The target was the large ribosomal subunit protein uL13 from Candidatus Heimdallarchaeota archaeon LC_3.

Target sequence: MTLVIDATNMVLGRMATQTASILLEKKPSLTVASKEGNIDIKPTEHKKVYIINADKAVISGNPLTTTKRYLERIHKKTNTNPRRGPFHPRTPENIVKRAVRGMVPHRQYTGKKALGKLKVFVGTPSFLEETETIHFSDADASKFNCKRIFVGELARRIGSYRSRPLTVDKKVL

Starting minibinder: GMTEDELYDLLDERLGQPMEMTAEDAREAAKEALRAYKEAGSDDGYFLFDIDMRLNYFDIDIDEVIAEQ

Computed backbone of the complex, before any changes:
């Protein structure tokens, strides 16, 4: 009833798409990789989906521009759209969950139900240490020749700026 | 311009199922979403993050797509 996805070296966008497909039960079955070899899973049999090692997922693209873009947006005040709330994904867990959220119709009942099945962790929580993990071969970063940054490193860069102002030191009145 | 909800609806419609698209179609969908974003005057970084993640599926650099606009 439980599926455990190891995010280590998974390209975030590819892993999120595959995870969303599972959460939405888009296919009757699919083949995934595990340490013991390839296994078949049936999405309807998994009432809980876990992503572990969220900090070891990667975002493809230029690390410097990726980091600057997210830092810039975090420092700006959000616009006045109250339906969105003040959600700023700064932790690896929230960054990964946000990526999956963007692949489901999260404002609809079916999307909310699908996301409710998902939990994301940095590292491996103790209650999952004995559970076999899977990964998506199509998401493995080793198969792609692109620049990338670990989600954990992005999260550290985003979080570390909070102890020091990044705005210009001019008076802002 | 579009509201924030309309922007997300557009993105979900045009680029919501990356696994079923070609890279060329995804790039064009991202351009449409970025154009709508700019025309709406949005500064919603979450919208850009959502585009970035979908383009990551194809190893397309969002900065290149933005520069083409």
């Amino acid at each position: 009833m439980t599926l455990v996805i190891d995010a280590t070296n998974m390209v975030l966008g590819r892993m999120a798409t595959q995870t969303a497909s599972i959460l939405l039960e888009k296919k009757p079955s699919l083949t995934v990789a595990s340490k013991e070899g390839n296994i078949d899973i049936k999405p309807t049999e998994h009432k809980k989906v876990y992503i572990i090692n969220a900090d070891k997922a990667v975002i493809s693209g230029n690390p410097l521009t990726t980091t600057k873009r997210y830092l810039e947006r975090i420092h700006k005040k959000t616009n006045t759209n109250p339906r969105r709330g003040p959600f700023h994904p700064r932790t690896p867990e929230n960054i990964v969950k946000r990526a999956v959220r963007g692949m489901v119709p999260h404002r609809q009942y079916t999307g909310k139900k699908a996301l409710g099945k998902l939990k994301v962790f940095v590292g491996t929580p103790s209650f999952l240490e004995e559970t076999e993990t899977i990964h998506f071969s199509d998401a493995d970063a080793s198969k792609f020749n692109c620049k990338r940054i670990f989600v954990g490193e992005l999260a550290r860069r985003i979080g570390s700026y909070r102890s020091r102002p990044l705005t210009v030191d001019k008076k802002v009145l | 311009g579009m509201t924030e909800d309309e922007l997300y609806d557009l993105l979900d419609e045009r680029l919501g199922q990356p696994m079923e698209m070609t890279a060329e179609d995804a790039r064009e969908a991202a351009k449409e979403a970025l154009r709508a974003y700019k025309e709406a005057g949005s500064d919603d970084g979450y919208f850009l993050f959502d585009i970035d993640m979908r383009l990551n599926y194809f190893d397309i650099d969002i900065d290149e797509v933005i520069a083409e606009q």

All structures and outcomes here were computed, so each verdict reflects a prediction about the interface and not a measured affinity.

The first design made the substitution Pro18→Glu in a binder loop, where the proline had rested against target Met103. Predicted affinity was much lower, and the binder could no longer be placed reliably. Trading a rigid, nonpolar ring for a flexible acid may have both loosened the loop and put a charge against a hydrophobic neighbour. The starting sequence remained the working design.

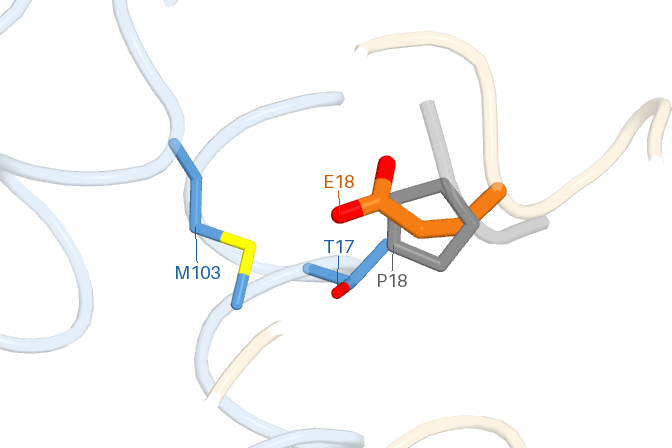
Binder Pro18→Glu, with the old side chain in gray, the new one in orange and target Thr17 and Met103 in blue. Here and below, any dashes link polar atoms that lie close in one sampled model; the description keeps to bonds found in a majority of the models.

Asp43→Asn changed a binder loop residue that only grazed target Arg73. It was predicted to be harmless but no improvement, and was not kept. The asparagine brushed target Arg73 and Lys76, while contacts elsewhere were both gained and lost. The charge at this peripheral position apparently mattered little in this background.

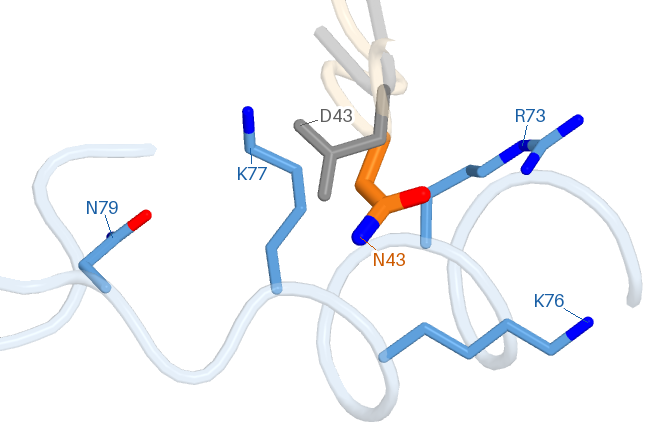
Binder Asp43→Asn with target Arg73, Lys76, Lys77 and Asn79.

In the binder's first helix, Tyr8→Asn replaced a ring that lay against target Arg84 and Arg107 and hydrogen-bonded to Arg84 and Arg98. Predicted affinity was essentially unchanged, and the tyrosine stayed. The asparagine scarcely reached target Arg107, suggesting that the tyrosine's contacts were worth less than they looked.

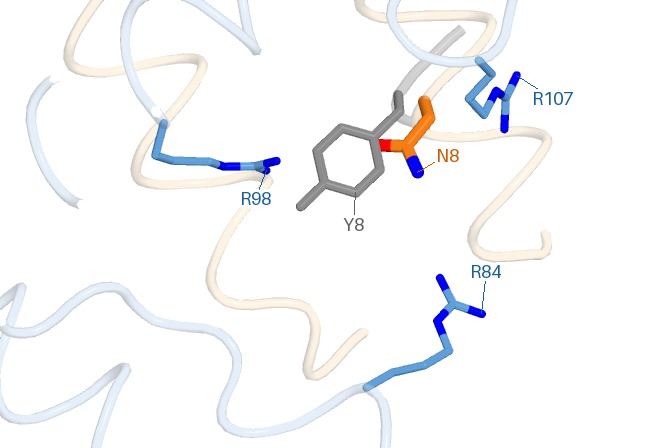
Binder Tyr8→Asn with target Arg84, Arg98 and Arg107.

The next design paired Asp52→Glu with Asn56→Asp in the binder's third helix. Asp52 had formed a salt bridge with target Arg69 and a hydrogen bond to Tyr70, while binder Asn56 had sat against target Gly13 and hydrogen-bonded to Ser60. Predicted affinity was higher, and this became the working design. Glu52 kept its partners, added a salt bridge to target Arg73 and leaned on Tyr70. Binder Asp56 hydrogen-bonded to the backbone of target Leu12 and Gly13. The longer acid probably spanned the arginines better, and a carboxylate suits backbone NH groups, but either substitution could have supplied the gain.

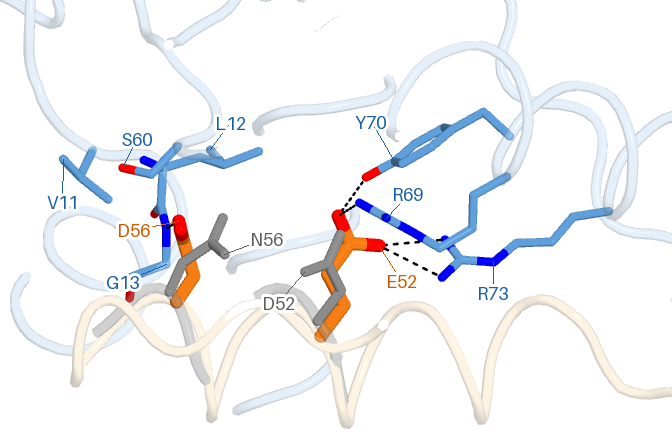
Binder Asp52→Glu and Asn56→Asp with target Leu12, Gly13, Ser60, Arg69, Tyr70 and Arg73.

Met19→Phe altered a binder loop residue touching target Thr17 and Gln18. The substitution was predicted to be harmful and was dropped. The ring met target Thr17, Ser21 and Lys26, but other contacts disappeared, including binder Phe49 with target Phe87 and binder Asp61 with target Arg69. Accommodating the stiffer side chain may have shifted the binder.

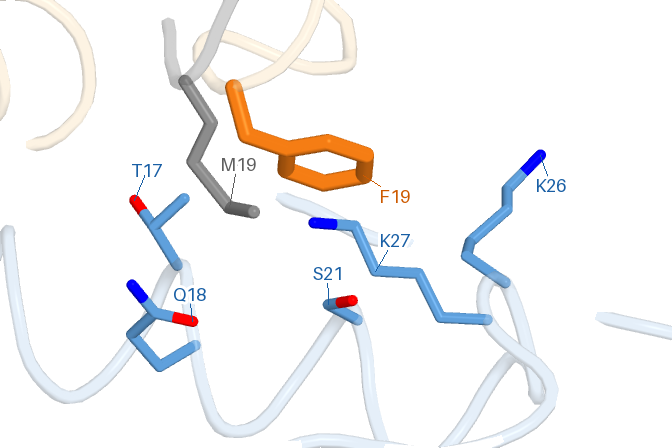
Binder Met19→Phe with target Thr17, Gln18, Ser21 and Lys26.

Asp56→Phe replaced the binder carboxylate that bonded to the backbone of target Leu12 and Gly13. Predicted affinity fell sharply, so the aspartate stayed. No trustworthy arrangement of the complex emerged. A phenyl ring cannot make those hydrogen bonds and was probably too large to sit so near the target's main chain.

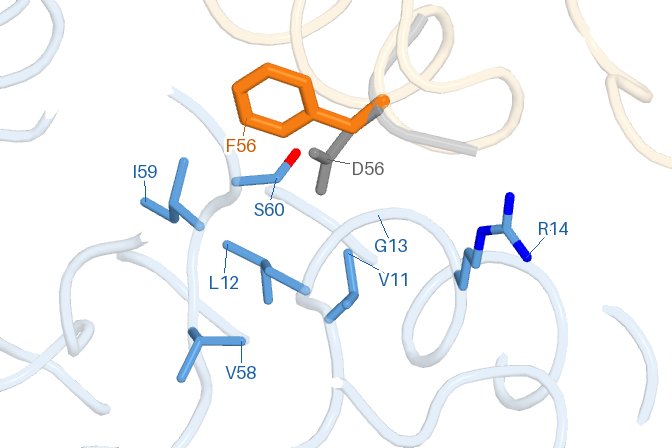
Binder Asp56→Phe with target Leu12, Gly13, Ile59 and Ser60.

Asp43→Asn was then tried in the working design containing Glu52 and Asp56, where the binder's Asp43 hydrogen-bonded to target Thr78 and touched Asn79. This time it was predicted to be helpful, and it was carried forward. The asparagine only skimmed target Lys76, Thr78 and Thr80, and binder Asp61 lost its salt bridge to target Arg69. The contacts did not explain the gain, but the substitution's effect seemed to depend on its background.

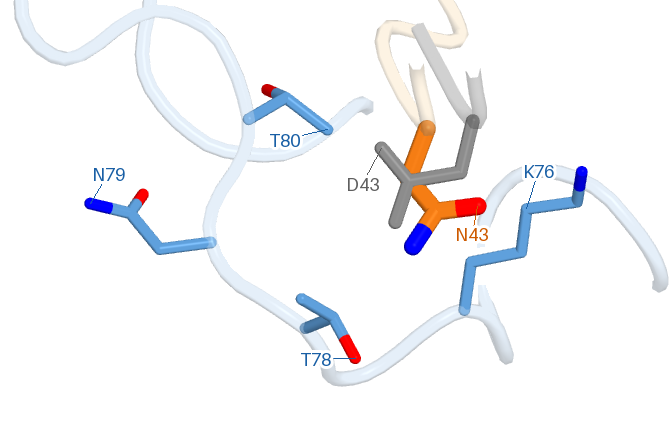
Binder Asp43→Asn with target Lys76, Thr78, Asn79 and Thr80.

Asp12→Glu lengthened an acid in the binder's first helix that had no persistent contact with the target. Predicted affinity rose, and Glu12 joined the working design. The glutamate found no lasting partner either, so the contacts gave no reason for the difference.

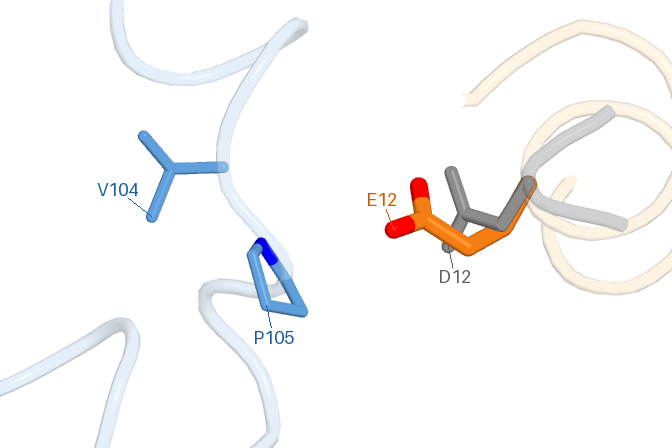
Binder Asp12→Glu with target Val104 and Pro105.

Gly45→Glu, Met53→Trp and Tyr57→His came together in the binder's third helix. The glycine had lightly touched target Arg73 and Phe87, and the methionine had nestled against target Leu12, Gly13 and Ala99. The tyrosine had lain along target Arg14 and Thr17, its backbone hydrogen-bonding to that arginine. The combination was predicted to be very harmful and was discarded. With no dependable model of the complex, the cause was uncertain. Tryptophan may have overfilled the methionine's space, though the other substitutions could also have been responsible.

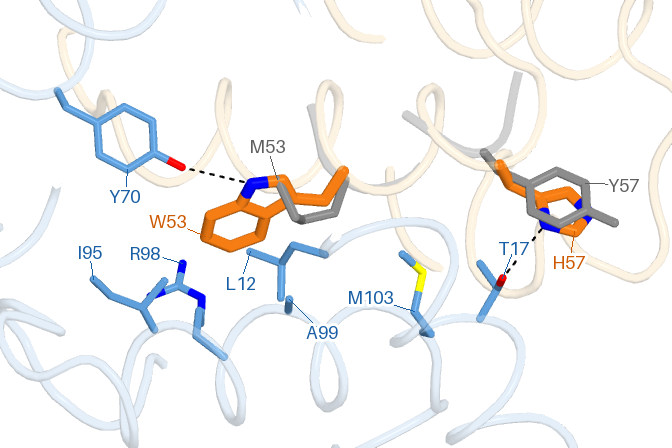
Binder Met53→Trp and Tyr57→His with target Leu12, Thr17, Ala99 and Met103.

Met53→Ser changed that binder methionine alone, at its contact with target Leu12, Gly13 and Ala99. Predicted affinity was far lower, and methionine was retained. The variant had no well-defined position on the target. A small polar side chain presumably left this nonpolar patch uncovered.

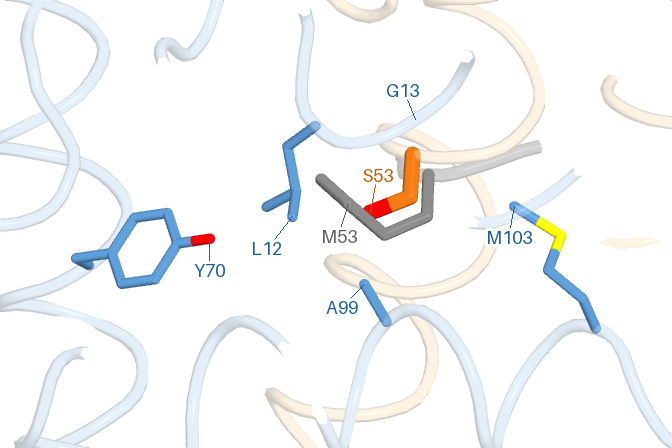
Binder Met53→Ser with target Leu12, Gly13, Tyr70, Ala99 and Met103.

Another design combined Glu4→Ile, Phe49→Tyr and Met53→Phe. Binder Glu4 had only grazed target Asn81, whereas binder Phe49 had been surrounded by target Tyr70, Phe87, Ile95, Arg98 and Ala99, next to the methionine's patch. A large drop in predicted affinity ruled the set out, and the binding mode became uncertain. A hydroxyl in a largely hydrophobic site, or a rigid ring in place of flexible methionine, could each have spoiled the fit, but neither was tested alone.

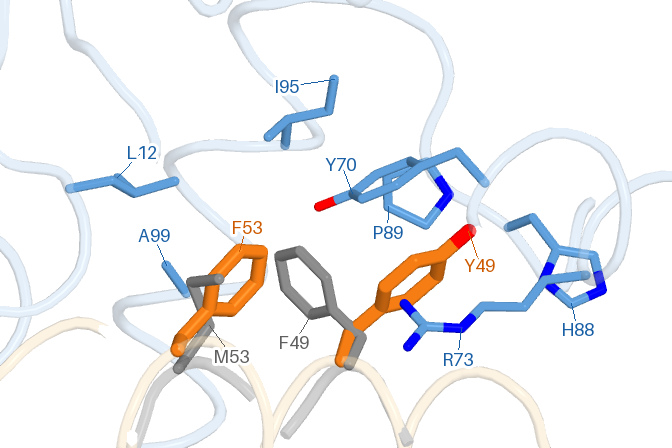
Binder Phe49→Tyr and Met53→Phe with target Leu12, Tyr70, Ile95 and Ala99.

Asp5→Met, Glu12→Asp and Tyr46→Asp followed. Binder Asp5 had formed salt bridges with target Arg83 and Arg84, binder Glu12 had no regular partner, and binder Tyr46 had rested on target Pro86, Phe87 and Arg98. Predicted affinity was lower, and none was kept. Met5 and Asp12 made no sustained contact, while Asp46 hydrogen-bonded to target His88 and still touched Arg98. Binder Glu4 picked up a salt bridge to target Arg84. Lost charge pairing, lost aromatic packing and the reversal at position 12 may all have contributed.

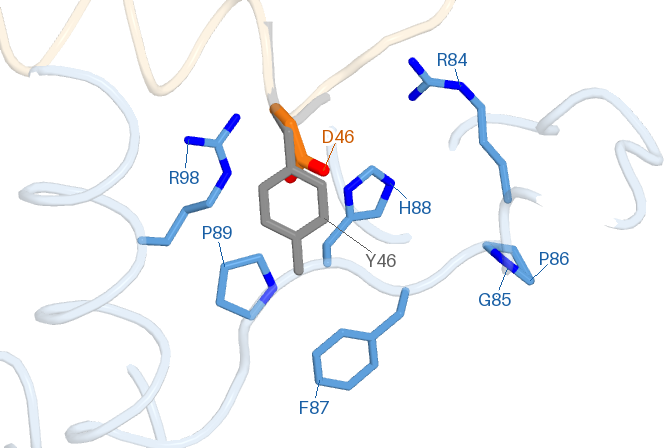
Binder Tyr46→Asp with target Pro86, Phe87, His88 and Arg98.

In the binder's loops, Met19→Ala removed a side chain touching target Thr17 and Ser21, and Asp59→Gln removed an acid paired with target Arg14. Together they were predicted to be helpful, and both entered the working design. Ala19 made no stable contact, while Gln59 settled against target Ser60, Phe144 and Cys146. Binder Tyr46 also reached target Pro89, and binder Met53 reached target Ile59. The added packing may have outweighed the lost salt bridge, although the credit could not be divided between the substitutions.

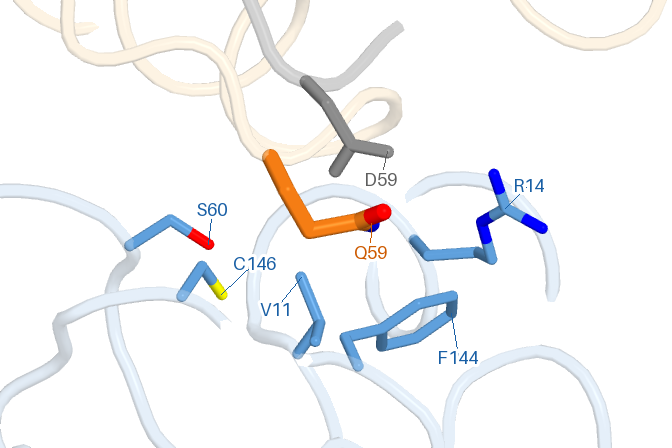
Binder Asp59→Gln with target Arg14, Ser60, Phe144 and Cys146.

Leu48→Gln, Asp56→Met and Tyr57→Asp returned to the binder's third helix. The leucine had just brushed target Arg73, the aspartate had hydrogen-bonded to target Leu12, Gly13 and Ser60, and the tyrosine had covered target Gly13, Arg14 and Thr17. This design had much lower predicted affinity and was set aside. It could not be docked with any certainty, plausibly because it gave up a polar anchor and the neighbouring aromatic surface at once.

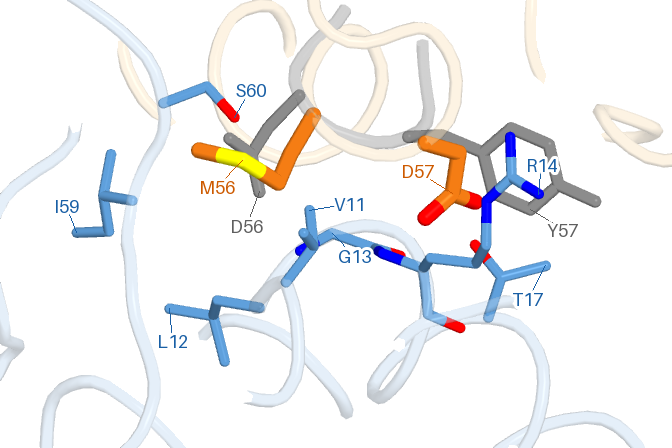
Binder Asp56→Met and Tyr57→Asp, laid onto the earlier design's pose, with target Leu12, Gly13, Arg14, Thr17 and Ser60.

Asn43→Asp, Glu52→Asp and Gln59→Asp restored three of the binder's original aspartates. The asparagine had been in marginal contact with target Lys76, the glutamate had engaged target Arg69, Tyr70 and Arg73, and the glutamine had touched target Ser60, Phe144 and Cys146. The reversions were predicted to be strongly harmful and were not adopted. No reliable complex was obtained. Shorter reach at position 52 may have mattered, but the starting design had accommodated all three aspartates, so the size of the loss probably depended on the other changes made since.

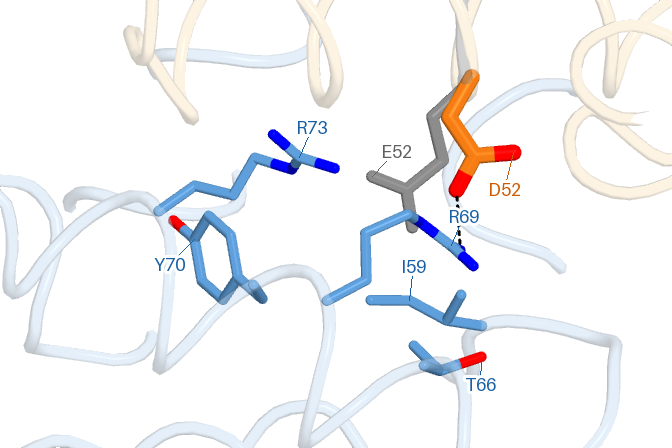
Binder Glu52→Asp with target Arg69, Tyr70 and Arg73.

Gln17→Asn, Glu20→Lys and Asp50→Ala were tested together. Binder Gln17 had hydrogen-bonded to target Lys26, binder Glu20 had no consistent contact, and binder Asp50 had formed a salt bridge with target Arg98. Predicted affinity stayed about level, and the working design was unchanged. Asn17 only skimmed target Thr17, and neither Lys20 nor Ala50 engaged the target. The salt bridge therefore looked dispensable, unless the other substitutions offset its loss.

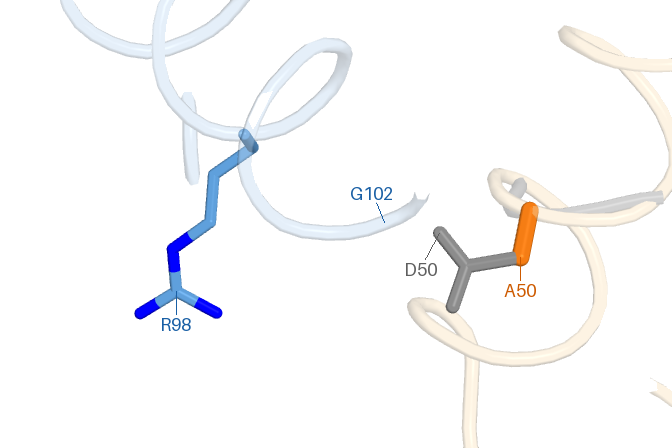
Binder Asp50→Ala with target Arg98 and Gly102.

Gly16→Pro, Gln17→Asn and Asp61→Glu all fell in binder loops. The glycine had no lasting contact, the glutamine had bonded to target Lys26, and the aspartate had touched target Gly61 and hydrogen-bonded to the backbone of Asn62. Predicted affinity was higher, and all three were kept. Pro16 made no firm contact, Asn17 grazed target Thr17, and binder Glu61 preserved the aspartate's interactions. Among the shifts elsewhere, target Arg107 gained a salt bridge with binder Glu12 and lost one with binder Asp5. Proline may have stiffened its loop, but the local contacts did not explain the gain, and no substitution was isolated.

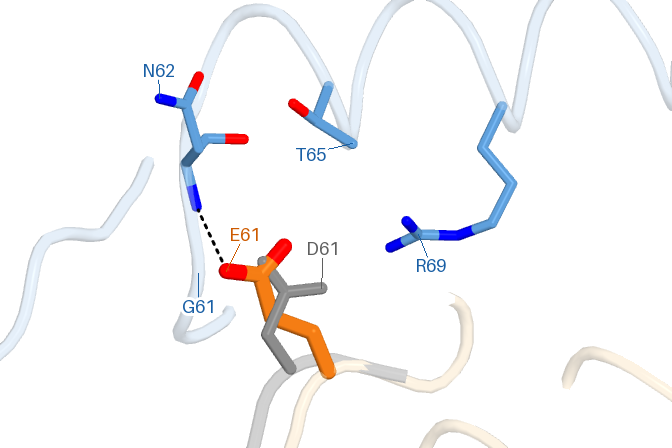
Binder Asp61→Glu with target Gly61, Asn62, Thr65 and Arg69.

That design was the best overall, with a confidently modelled interface and much higher predicted affinity than the start. It carried Asp12→Glu, Gly16→Pro, Gln17→Asn, Met19→Ala, Asp43→Asn, Asp52→Glu, Asn56→Asp, Asp59→Gln and Asp61→Glu.

Final sequence: GMTEDELYDLLEERLPNPAEMTAEDAREAAKEALRAYKEAGSNDGYFLFDIEMRLDYFQIEIDEVIAEQ

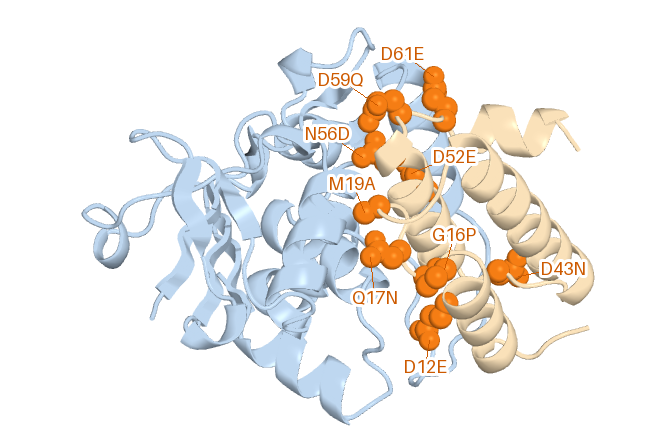
The whole final complex, with the target in pale blue, the binder in pale orange and side chains that differ from the start as orange spheres.

The predictions favored a binder whose third helix carried the interface, with a hydrophobic centre flanked by acids. Binder position 53 appeared to need a flexible nonpolar side chain such as methionine against target Leu12, Ile59 and Ala99, and binder position 56 a small polar one, aspartate in the best design, for the backbone around target Gly13 and Ser60. Serine at 53 and phenylalanine at 56 were each predicted to be very harmful alone. Evidence from combined substitutions supported glutamate at binder position 52, reaching target Arg69 and Arg73, and keeping the binder's aromatic Tyr46, Phe49 and Tyr57. It also argued against large rings at 53.

Around that core, the predictions favored retaining binder Pro18, pairing Ala19 with Gln59, and avoiding phenylalanine at 19. Binder Tyr8 and Asp50 seemed replaceable despite their contacts with target arginines. On this basic surface, the predictions rewarded well-placed acids and close packing more than negative charge for its own sake.